# Nanobody replacements against a bacterial BRCT domain-containing protein

The target, a BRCT domain-containing protein from bacteria: MAGKTFVLSGALESMGRQEATEKIEALGGKVSGSVSKKTDFLLSGEKSGSKYTKAQELGIAIIDEDAFLALVTGGGFDL

The starting nanobody (both chains are numbered sequentially, not by an antibody scheme): QVQLQESGGGLVQPGGSLRLSCAASGSLSNVLNEGWYRQTPGNQRELVATILNTGMIYYADSLKGRFTISRENAENTVYLQMNSLKPEDTAIYYCKYAGLGEDGYLRYYWGQGTQVTVSS

Here is the predicted structure of the unmutated complex.
């Protein structure tokens, strides 16, 4: 997660935006307010709208809350 | 509007294999991710595996090497290949589909579940 840039969108079930930001920052990541080509992940809850659309247009990886929790607890992604 | 149909569950001996399928039908314009969860009585659902919109894949650490998730885009179907099954894998397996609904917002959809029982 170190050096990765996240954008938050929508409503998460288990935590608020501030808690998610703190978890990301504790692991060396960054949170940005807008989606750009520099964005590594969109953390998307339900009812995400324009940020979701932008992420799709730019090919940004979109993770839901469950994938985010797995990532921050030491799980990995395998492509 | 979107319906998920799981199949492939059943009774299997320890060490055996099953392949679960989750077919999505209905009208969603975009797929965000698809995944498999499992649940035993008295416990919360736990994430088993997921595929993201970019093709990135996550597996729960305890299941790495035994389970493989894959997707058939032409059929809107995601599979979970389960090998080397153990009695502790006994659970109801659910698929989850996250995608853009007709209203333009992210929606989550769940299947009804399929039972997997690993017992000698």
């Amino acid at each position: 997660m170190a050096g990765k840039t996240f954008v938050l969108s929508g409503a998460l079930e288990s935590m608020g935006r501030q808690e998610a930001t703190e978890k990301i920052e504790a692991l060396g990541g960054k949170v940005s307010g807008s989606v750009s080509k520099k964005t590594d992940f969109l953390l998307s809850g339900e009812k995400s709208g324009s940020k979701y659309t932008k992420a799709q247009e730019l090919g940004i990886a979109i993770i839901d809350e469950d994938a985010f929790l797995a990532l921050v607890t030491g799980g990995g992604f395998d492509l | 509007q979107v319906q998920l149909q799981e199949s492939g569950g059943g009774l299997v001996q320890p060490g055996g294999s099953l392949r679960l399928s989750c077919a999505a039908s209905g009208s969603l314009s975009n797929v965000l991710n698809e995944g498999w969860y499992r649940q035993t009585p008295g416990n919360q659902r736990e994430l088993v595996a997921t595929i993201l919109n970019t093709g990135m894949i996550y597996y729960a650490d305890s299941l790495k090497g035994r389970f493989t998730i894959s997707r058939e885009n032409a059929e809107n179907t995601v599979y979970l290949q389960m090998n080397s099954l153990k009695p502790e894998d006994t659970a109801i397996y659910y698929c989850k589909y996250a995608g853009l609904g007709e209203d333009g917002y992210l929606r989550y959809y769940w299947g009804q579940g399929t039972q997997v029982t690993v017992s000698s």

Every structure and binding outcome here is a computed prediction, not a measurement.

## CDR2 and CDR3

Q: The starting nanobody is our baseline, and a mutant replaces its T with D at position 54 and G with L at position 104. The claim is that this makes a better binder. Agree or disagree?

A: Disagree; it is predicted to bind worse. In the baseline, T54 in CDR2 rests on target A61, and G104 in CDR3 grazes target S48. The mutant has no reliable pose, so its contacts cannot tell us whether the charge or the bulk is responsible.

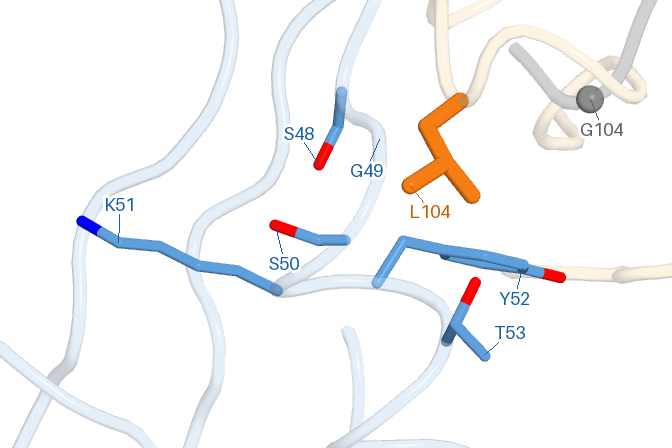
G to L at position 104 near target S48 and Y52, laid onto the baseline pose, with the old side chain gray, the new one orange and target residues blue. In every panel, a dashed line is a polar contact in that particular model; only those that persist from model to model count as bonds in the text.

Q: With L to F at position 52 and Y to G at position 105, is binding tightened or loosened?

A: Loosened, by the look of the prediction. Binder L52 lies against the hydrophobic target residues I63 and F77, and binder Y105 against target K47. A ring might crowd the first site, and glycine offers no side chain to the second, but no dependable pose shows either effect.

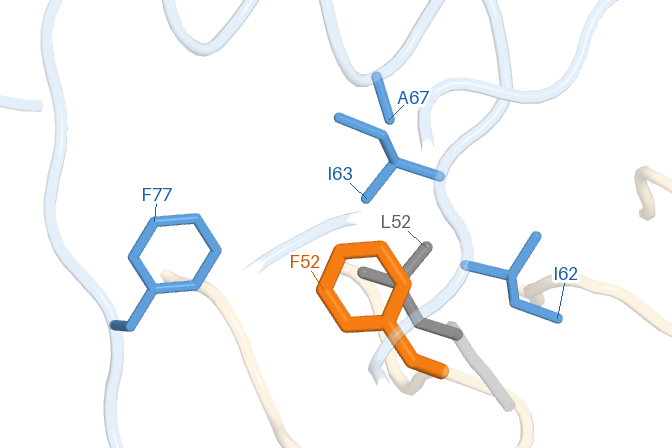
L to F at position 52, with target I62, I63, A67 and F77.

Q: Is a mutant with L to A at position 106 and Y to V at position 108 likely to gain or lose affinity?

A: It is predicted to lose affinity. In CDR3, L106 covers target G45 and E46, while Y108 meets target D64. Both side chains shrink, plausibly giving up packing, though the model cannot place this mutant with confidence.

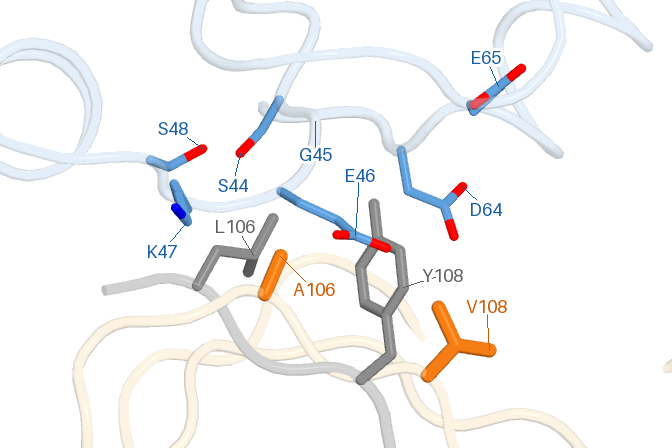
L to A at position 106 and Y to V at position 108, with target G45, E46 and D64.

Q: Is binding preserved with L to T at position 52 and L to M at position 106?

A: No, predicted binding is reduced. Threonine brings a shorter, partly polar side chain to target I63 and F77, while methionine stays hydrophobic beside target G45 and E46. The pose is uncertain, and the two effects cannot be separated here.

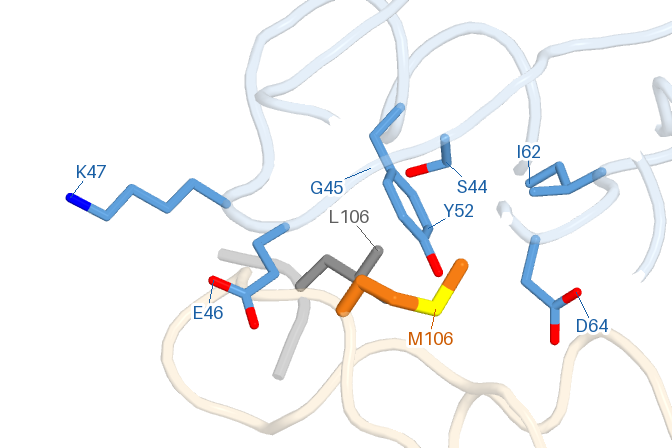
L to M at position 106, with target G45, E46 and K47.

Q: Should L to K at position 52 with Y to F at position 105 count as a gain-of-binding mutant?

A: No, it loses binding in the model. Lysine would put a charge against target I63 and F77, whereas phenylalanine only removes a hydroxyl from the ring beside target K47. The charge seems the likelier problem, but no trustworthy pose confirms it.

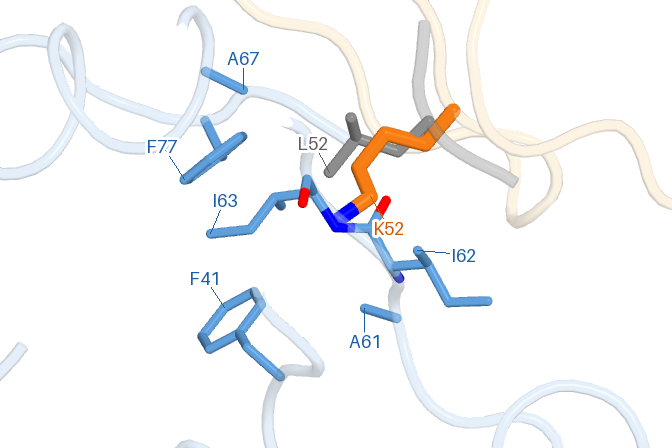
L to K at position 52, laid onto the baseline pose, with target I63 and F77.

Q: I to T at position 57 with Y to H at position 108 is claimed to beat the baseline. Do you agree?

A: No; predicted binding is about equal. Binder position 57 hydrogen-bonds to target D78 backbone to backbone, which threonine does just as isoleucine does. H108 only brushes target D64, where tyrosine packs, at no evident net cost. The baseline stays.

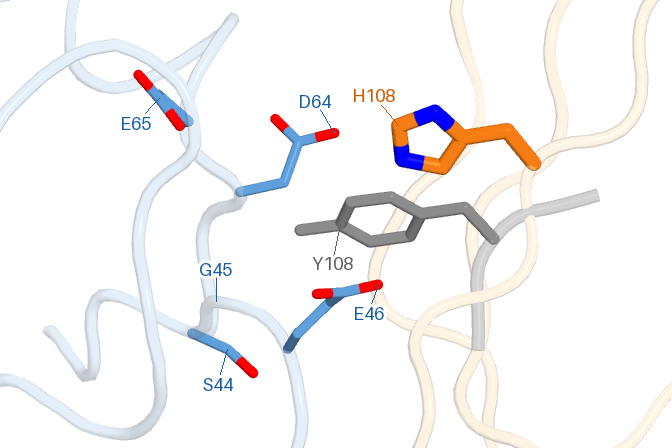
Y to H at position 108, with target S44, G45, E46 and D64.

Q: Does L to T at position 52, on its own, tighten or loosen binding?

A: It loosens it, as modelled, and again no convincing pose emerges. This time the replacement is isolated. Since the mutants carrying F and K here also fare worse, we can infer that target I63 and F77 suit a nonpolar side chain of leucine's size and shape.

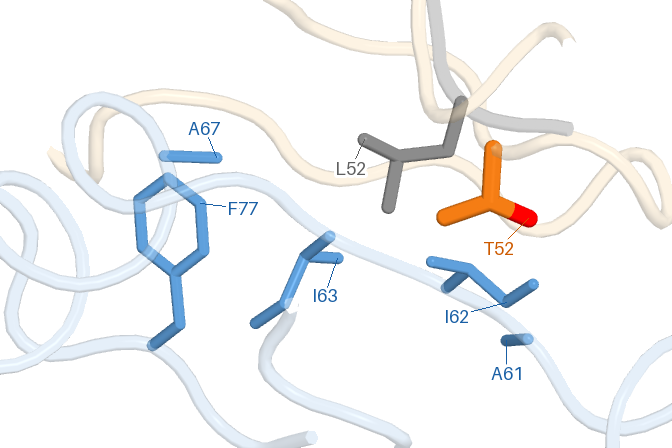
L to T at position 52, with target I62, I63, A67 and F77.

## CDR3 along the target's loop and helix

Q: Would you expect L to T at position 100 to gain or lose affinity?

A: It is predicted to gain, and becomes the baseline. Leucine simply packs on Y52 in a target helix; threonine keeps that packing and adds a hydrogen bond, a likely source of the gain, since tyrosine offers both a ring and a polar group.

Elsewhere, binder Y37 gains a hydrogen bond to target D64, binder L106 reaches target S48, and binder L32 trades target I62 for Q56. Binder K96 gives up its salt bridge to target D66.

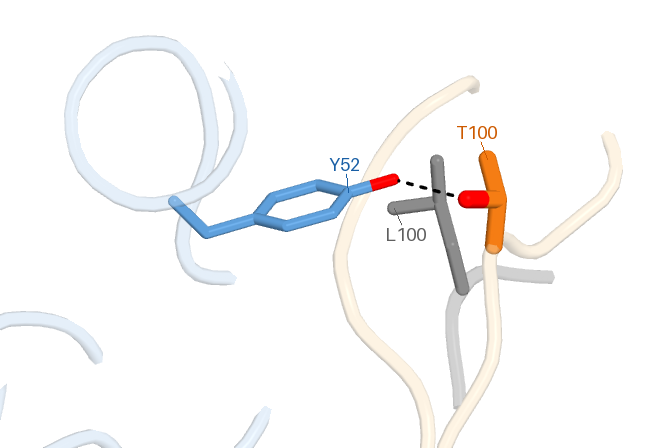
L to T at position 100, with target Y52.

Q: Does binding survive Y to F at position 105 and R to Y at position 107?

A: Yes, it is essentially preserved in the prediction. Binder F105 still lies on target K47 and G49 but leaves S48. Binder Y107 keeps arginine's packing on target K47, while losing both a salt bridge to target E46 and an unfavorable like-charge approach to K47. Those changes may cancel, and neither replacement is kept.

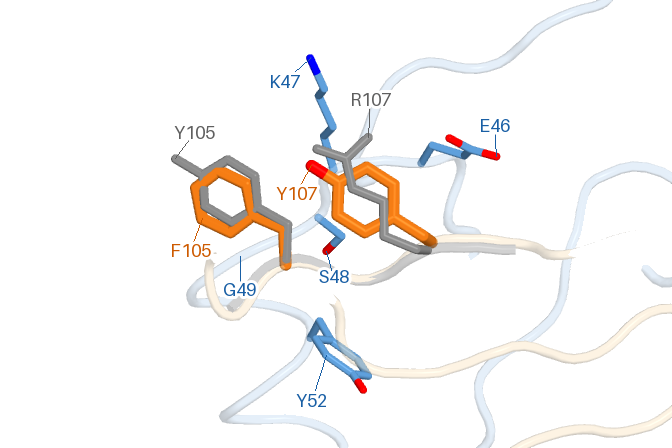
Y to F at position 105 and R to Y at position 107, with target E46, K47, S48 and G49.

Q: Is Y to V at position 59 with Y to R at position 108 a gain-of-binding mutant?

A: No, computed binding falls. Position 59 in CDR2 loses only a glancing touch on target G76. In this baseline, however, binder Y108 hydrogen-bonds to the backbone of target S44, packs on G45, E46 and D64, and bonds to E46 through its own backbone. Arginine exchanges all this for salt bridges to target E13 and D66. The pose shifts, and binder N33 and Y37 lose hydrogen bonds to target I62 and D64 respectively, although N33 picks one up with D64.

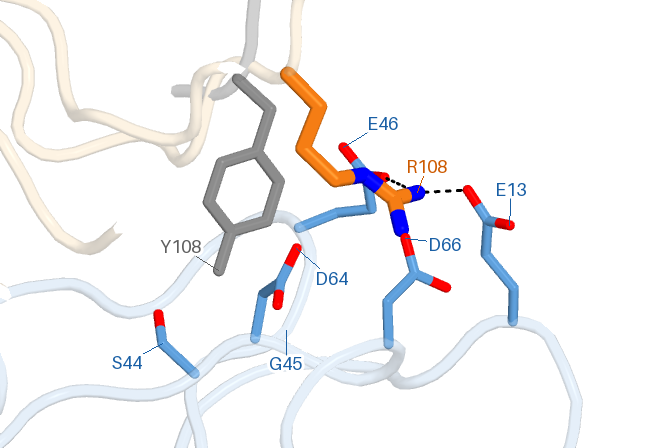
Y to R at position 108, with target E13, S44, E46, D64 and D66.

Q: Suppose someone claims that Y to T at position 105 with Y to D at position 108 improves on the baseline. Agree or disagree?

A: Disagree; it is predicted to bind far worse. The mutant loses the ring along target K47, S48 and G49 and the ring by target G45. Aspartate might also be repelled by target E46 and D64, but without a credible pose that remains an inference.

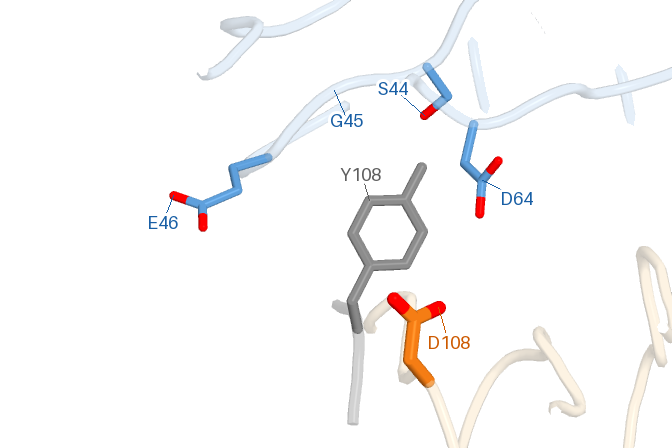
Y to D at position 108, with target S44, G45, E46 and D64.

## The CDR2 flank and the ends of CDR3

Q: With Y to L at both position 58 and position 105, is binding tighter or looser?

A: Tighter, the model suggests, and both replacements enter the baseline. In CDR2, Y58 lies over target A70, G75, G76 and F77. Leucine keeps G76 and F77 and turns to A67 and L71, nonpolar helix residues that plausibly suit an aliphatic side chain. Binder L105 retains target K47 and S48 but not G49, and binder D61 now meets target G74. Neither replacement can take the credit alone.

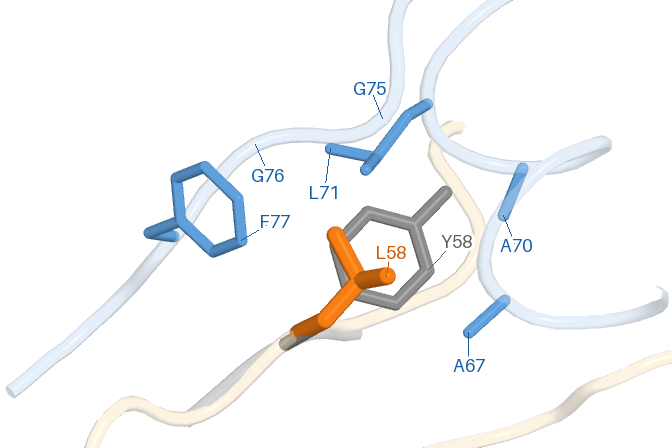
Y to L at position 58, with target A67, A70, L71, G76 and F77.

Q: Is affinity likely to rise or fall with L to F at position 105 and Y to R at position 108?

A: It is expected to fall. Binder F105 holds target K47 but loses S48. Binder R108 again leaves the target's S44 to E46 stretch for salt bridges with E13 and D66, and the hydrogen bonds from binder N33 to target I62 and binder Y37 to target D64 disappear. A new salt bridge from binder K64 to target D78 apparently does not compensate.

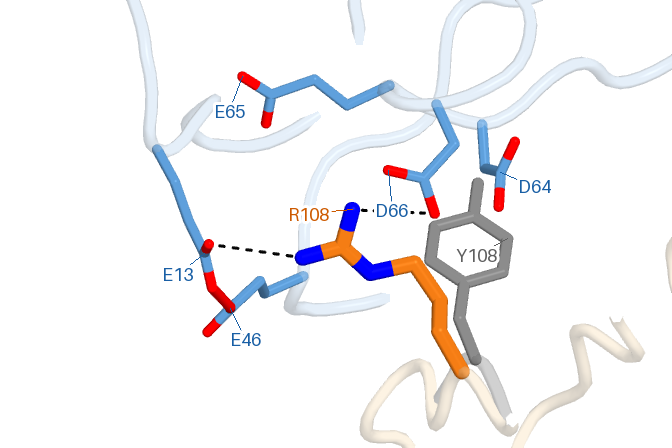
Y to R at position 108 near target E13, D64 and D66, with the old binder laid onto the new pose.

Q: Is binding preserved with M to A at position 56 and K to S at position 96?

A: No, it is greatly reduced in the prediction. Binder M56 packs on target F77, which alanine hardly reaches. Binder K96 forms a salt bridge with target D64, whereas serine makes no stable contact. Binder L47 and R107 also lose their packing on target D66 and K47 respectively. Either shortened side chain could contribute.

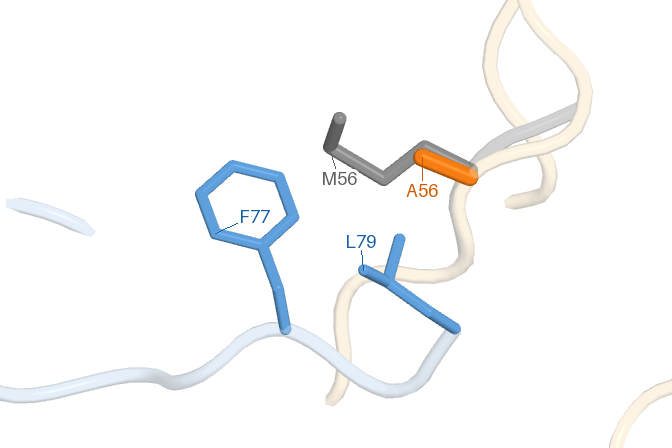
M to A at position 56, with target F77 and L79.

Q: Should T to D at position 100 with Y to G at position 108 be considered a gain of binding?

A: No, the model predicts a loss. Binder D100 keeps both the hydrogen bond and the packing with target Y52. Binder G108 retains none of tyrosine's contacts, and binder Y37 loses its bond to target D64, so position 108 is the likelier cause.

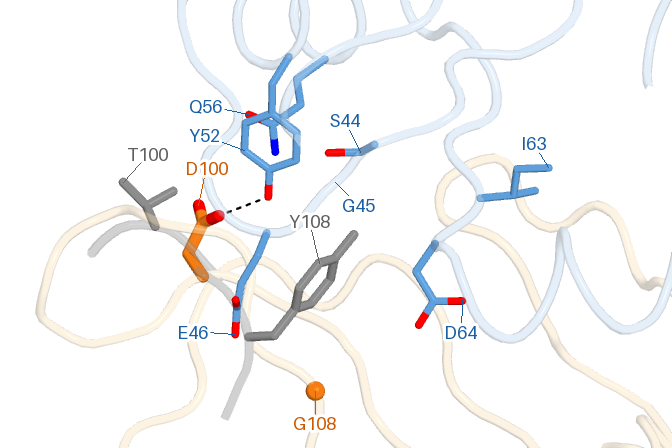
Y to G at position 108 and T to D at position 100, with target G45, E46, Y52 and D64.

## CDR1 and its neighboring loops

Q: The claim is that N to H at position 30 with K to N at position 96 binds better. Agree or disagree?

A: Disagree; predicted binding is far worse. In CDR1, N30 only skims target Y52 and Q56, so histidine's lack of contact seems a small loss. Binder N96 scarcely reaches target D64 and cannot form lysine's salt bridge, and binder L47 comes off target D66. Both mutants lacking K96 drop sharply, which points to that charge pair, though neither isolates it.

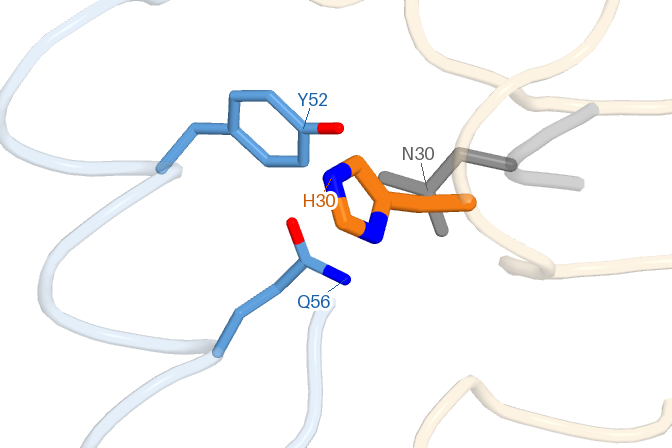
N to H at position 30, with target Y52 and Q56.

Q: With only Y to R at position 108, is binding tightened or loosened?

A: Loosened, going by the prediction, so this replacement is enough to cause a loss. Arginine forms salt bridges with target E13 and D66 and packs on D64 and D66, but abandons S44, G45 and E46. Binder N33 and Y37 again lose their bonds to target I62 and D64. Complementary charge seems a poor trade for tyrosine's fit.

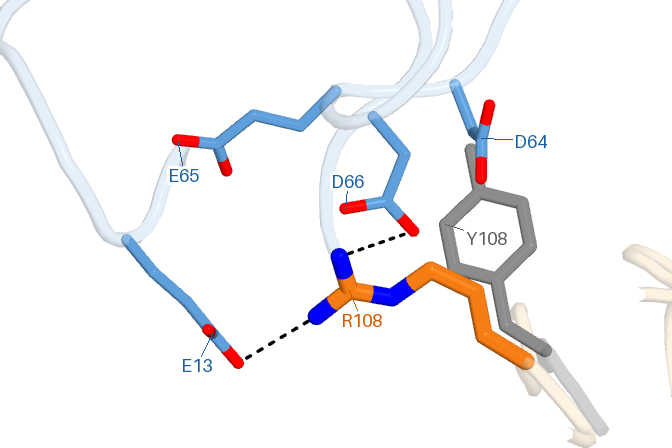
Y to R at position 108, with target E13, D64, E65 and D66 and the old binder laid onto the new pose.

Q: Does E to Y at position 102 with Y to R at position 108 look likely to gain or lose affinity?

A: It is predicted to lose affinity. Position 102 in CDR3 has no lasting target contact as either residue. Binder R108 makes the same exchange, pairing with target E13 and D66 while leaving S44 to E46, which probably explains the result.

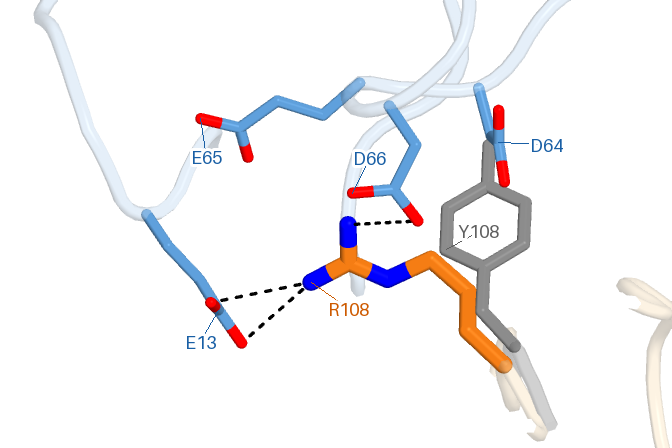
Y to R at position 108 beside target E13 and D66, with the old binder laid onto the new pose.

Q: Is binding preserved with L to V at position 32 and M to R at position 56?

A: Preserved and improved, according to the model, and both replacements are kept. Binder V32 packs on target Y52 and Q56, as leucine does. Binder R56 stays on target F77, where its long chain and positive charge could suit the ring. Binder L52 also picks up F77, and the backbone of binder T100 gains a hydrogen bond to target Y52. The replaced residues keep the same partners, so the contacts do not show which one helps.

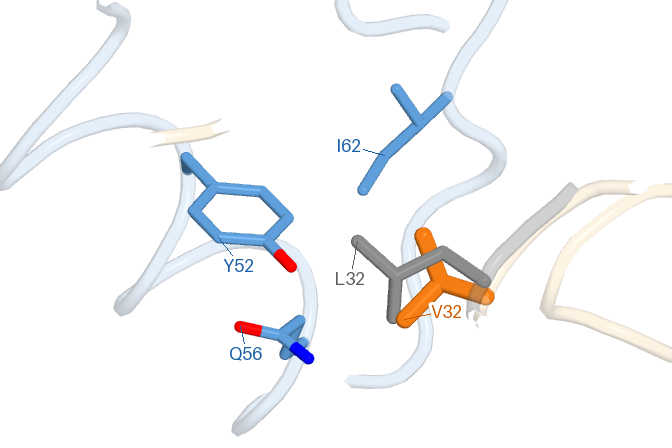
L to V at position 32, with target Y52, Q56 and I62.

## What this target wants

The best design carries V32, R56, L58, T100 and L105. It is predicted to bind far better than the starting nanobody, with a confidently modelled interface.

Its sequence: QVQLQESGGGLVQPGGSLRLSCAASGSLSNVVNEGWYRQTPGNQRELVATILNTGRILYADSLKGRFTISRENAENTVYLQMNSLKPEDTAIYYCKYAGTGEDGLLRYYWGQGTQVTVSS

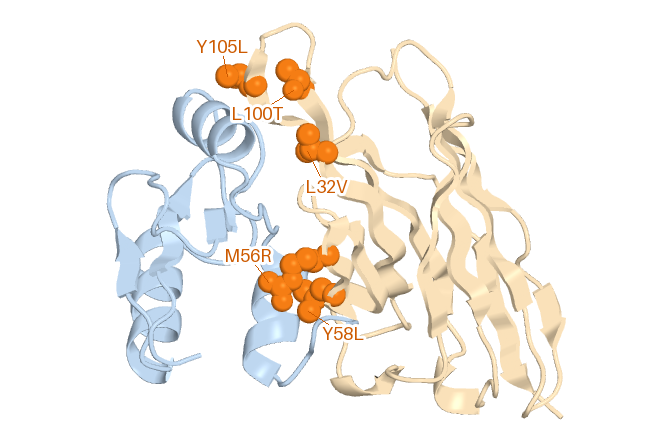
The final complex, with the target pale blue, the binder pale orange and side chains that differ from the start as orange spheres.

The predictions favor nonpolar packing from CDR2: leucine at binder position 52 against target I63 and F77, leucine at 58 against target A67, L71 and F77, and a long side chain at 56 over F77. Backbone hydrogen bonds from binder positions 57 and 59 to target D78 and G76 secure that edge, while binder N33 and N53 bond to the backbone around target I62.

At target Y52, they favor a small hydrogen-bonding residue at binder position 100, the only gain traced to a single replacement, with valine at 32 alongside. The target's acidic D64 and D66 are met by binder K96, Y37 and R45. Along the target's S44 to S48 stretch, the preferred residues are leucines at binder positions 105 and 106 and tyrosine at 108, although histidine at 108 is tolerated in the starting design.

The predictions argue against shrinking, enlarging or charging binder L52, removing the positive charge at 96, and putting a small or acidic residue at 108. They also disfavor arginine at 108, even though it makes new salt bridges.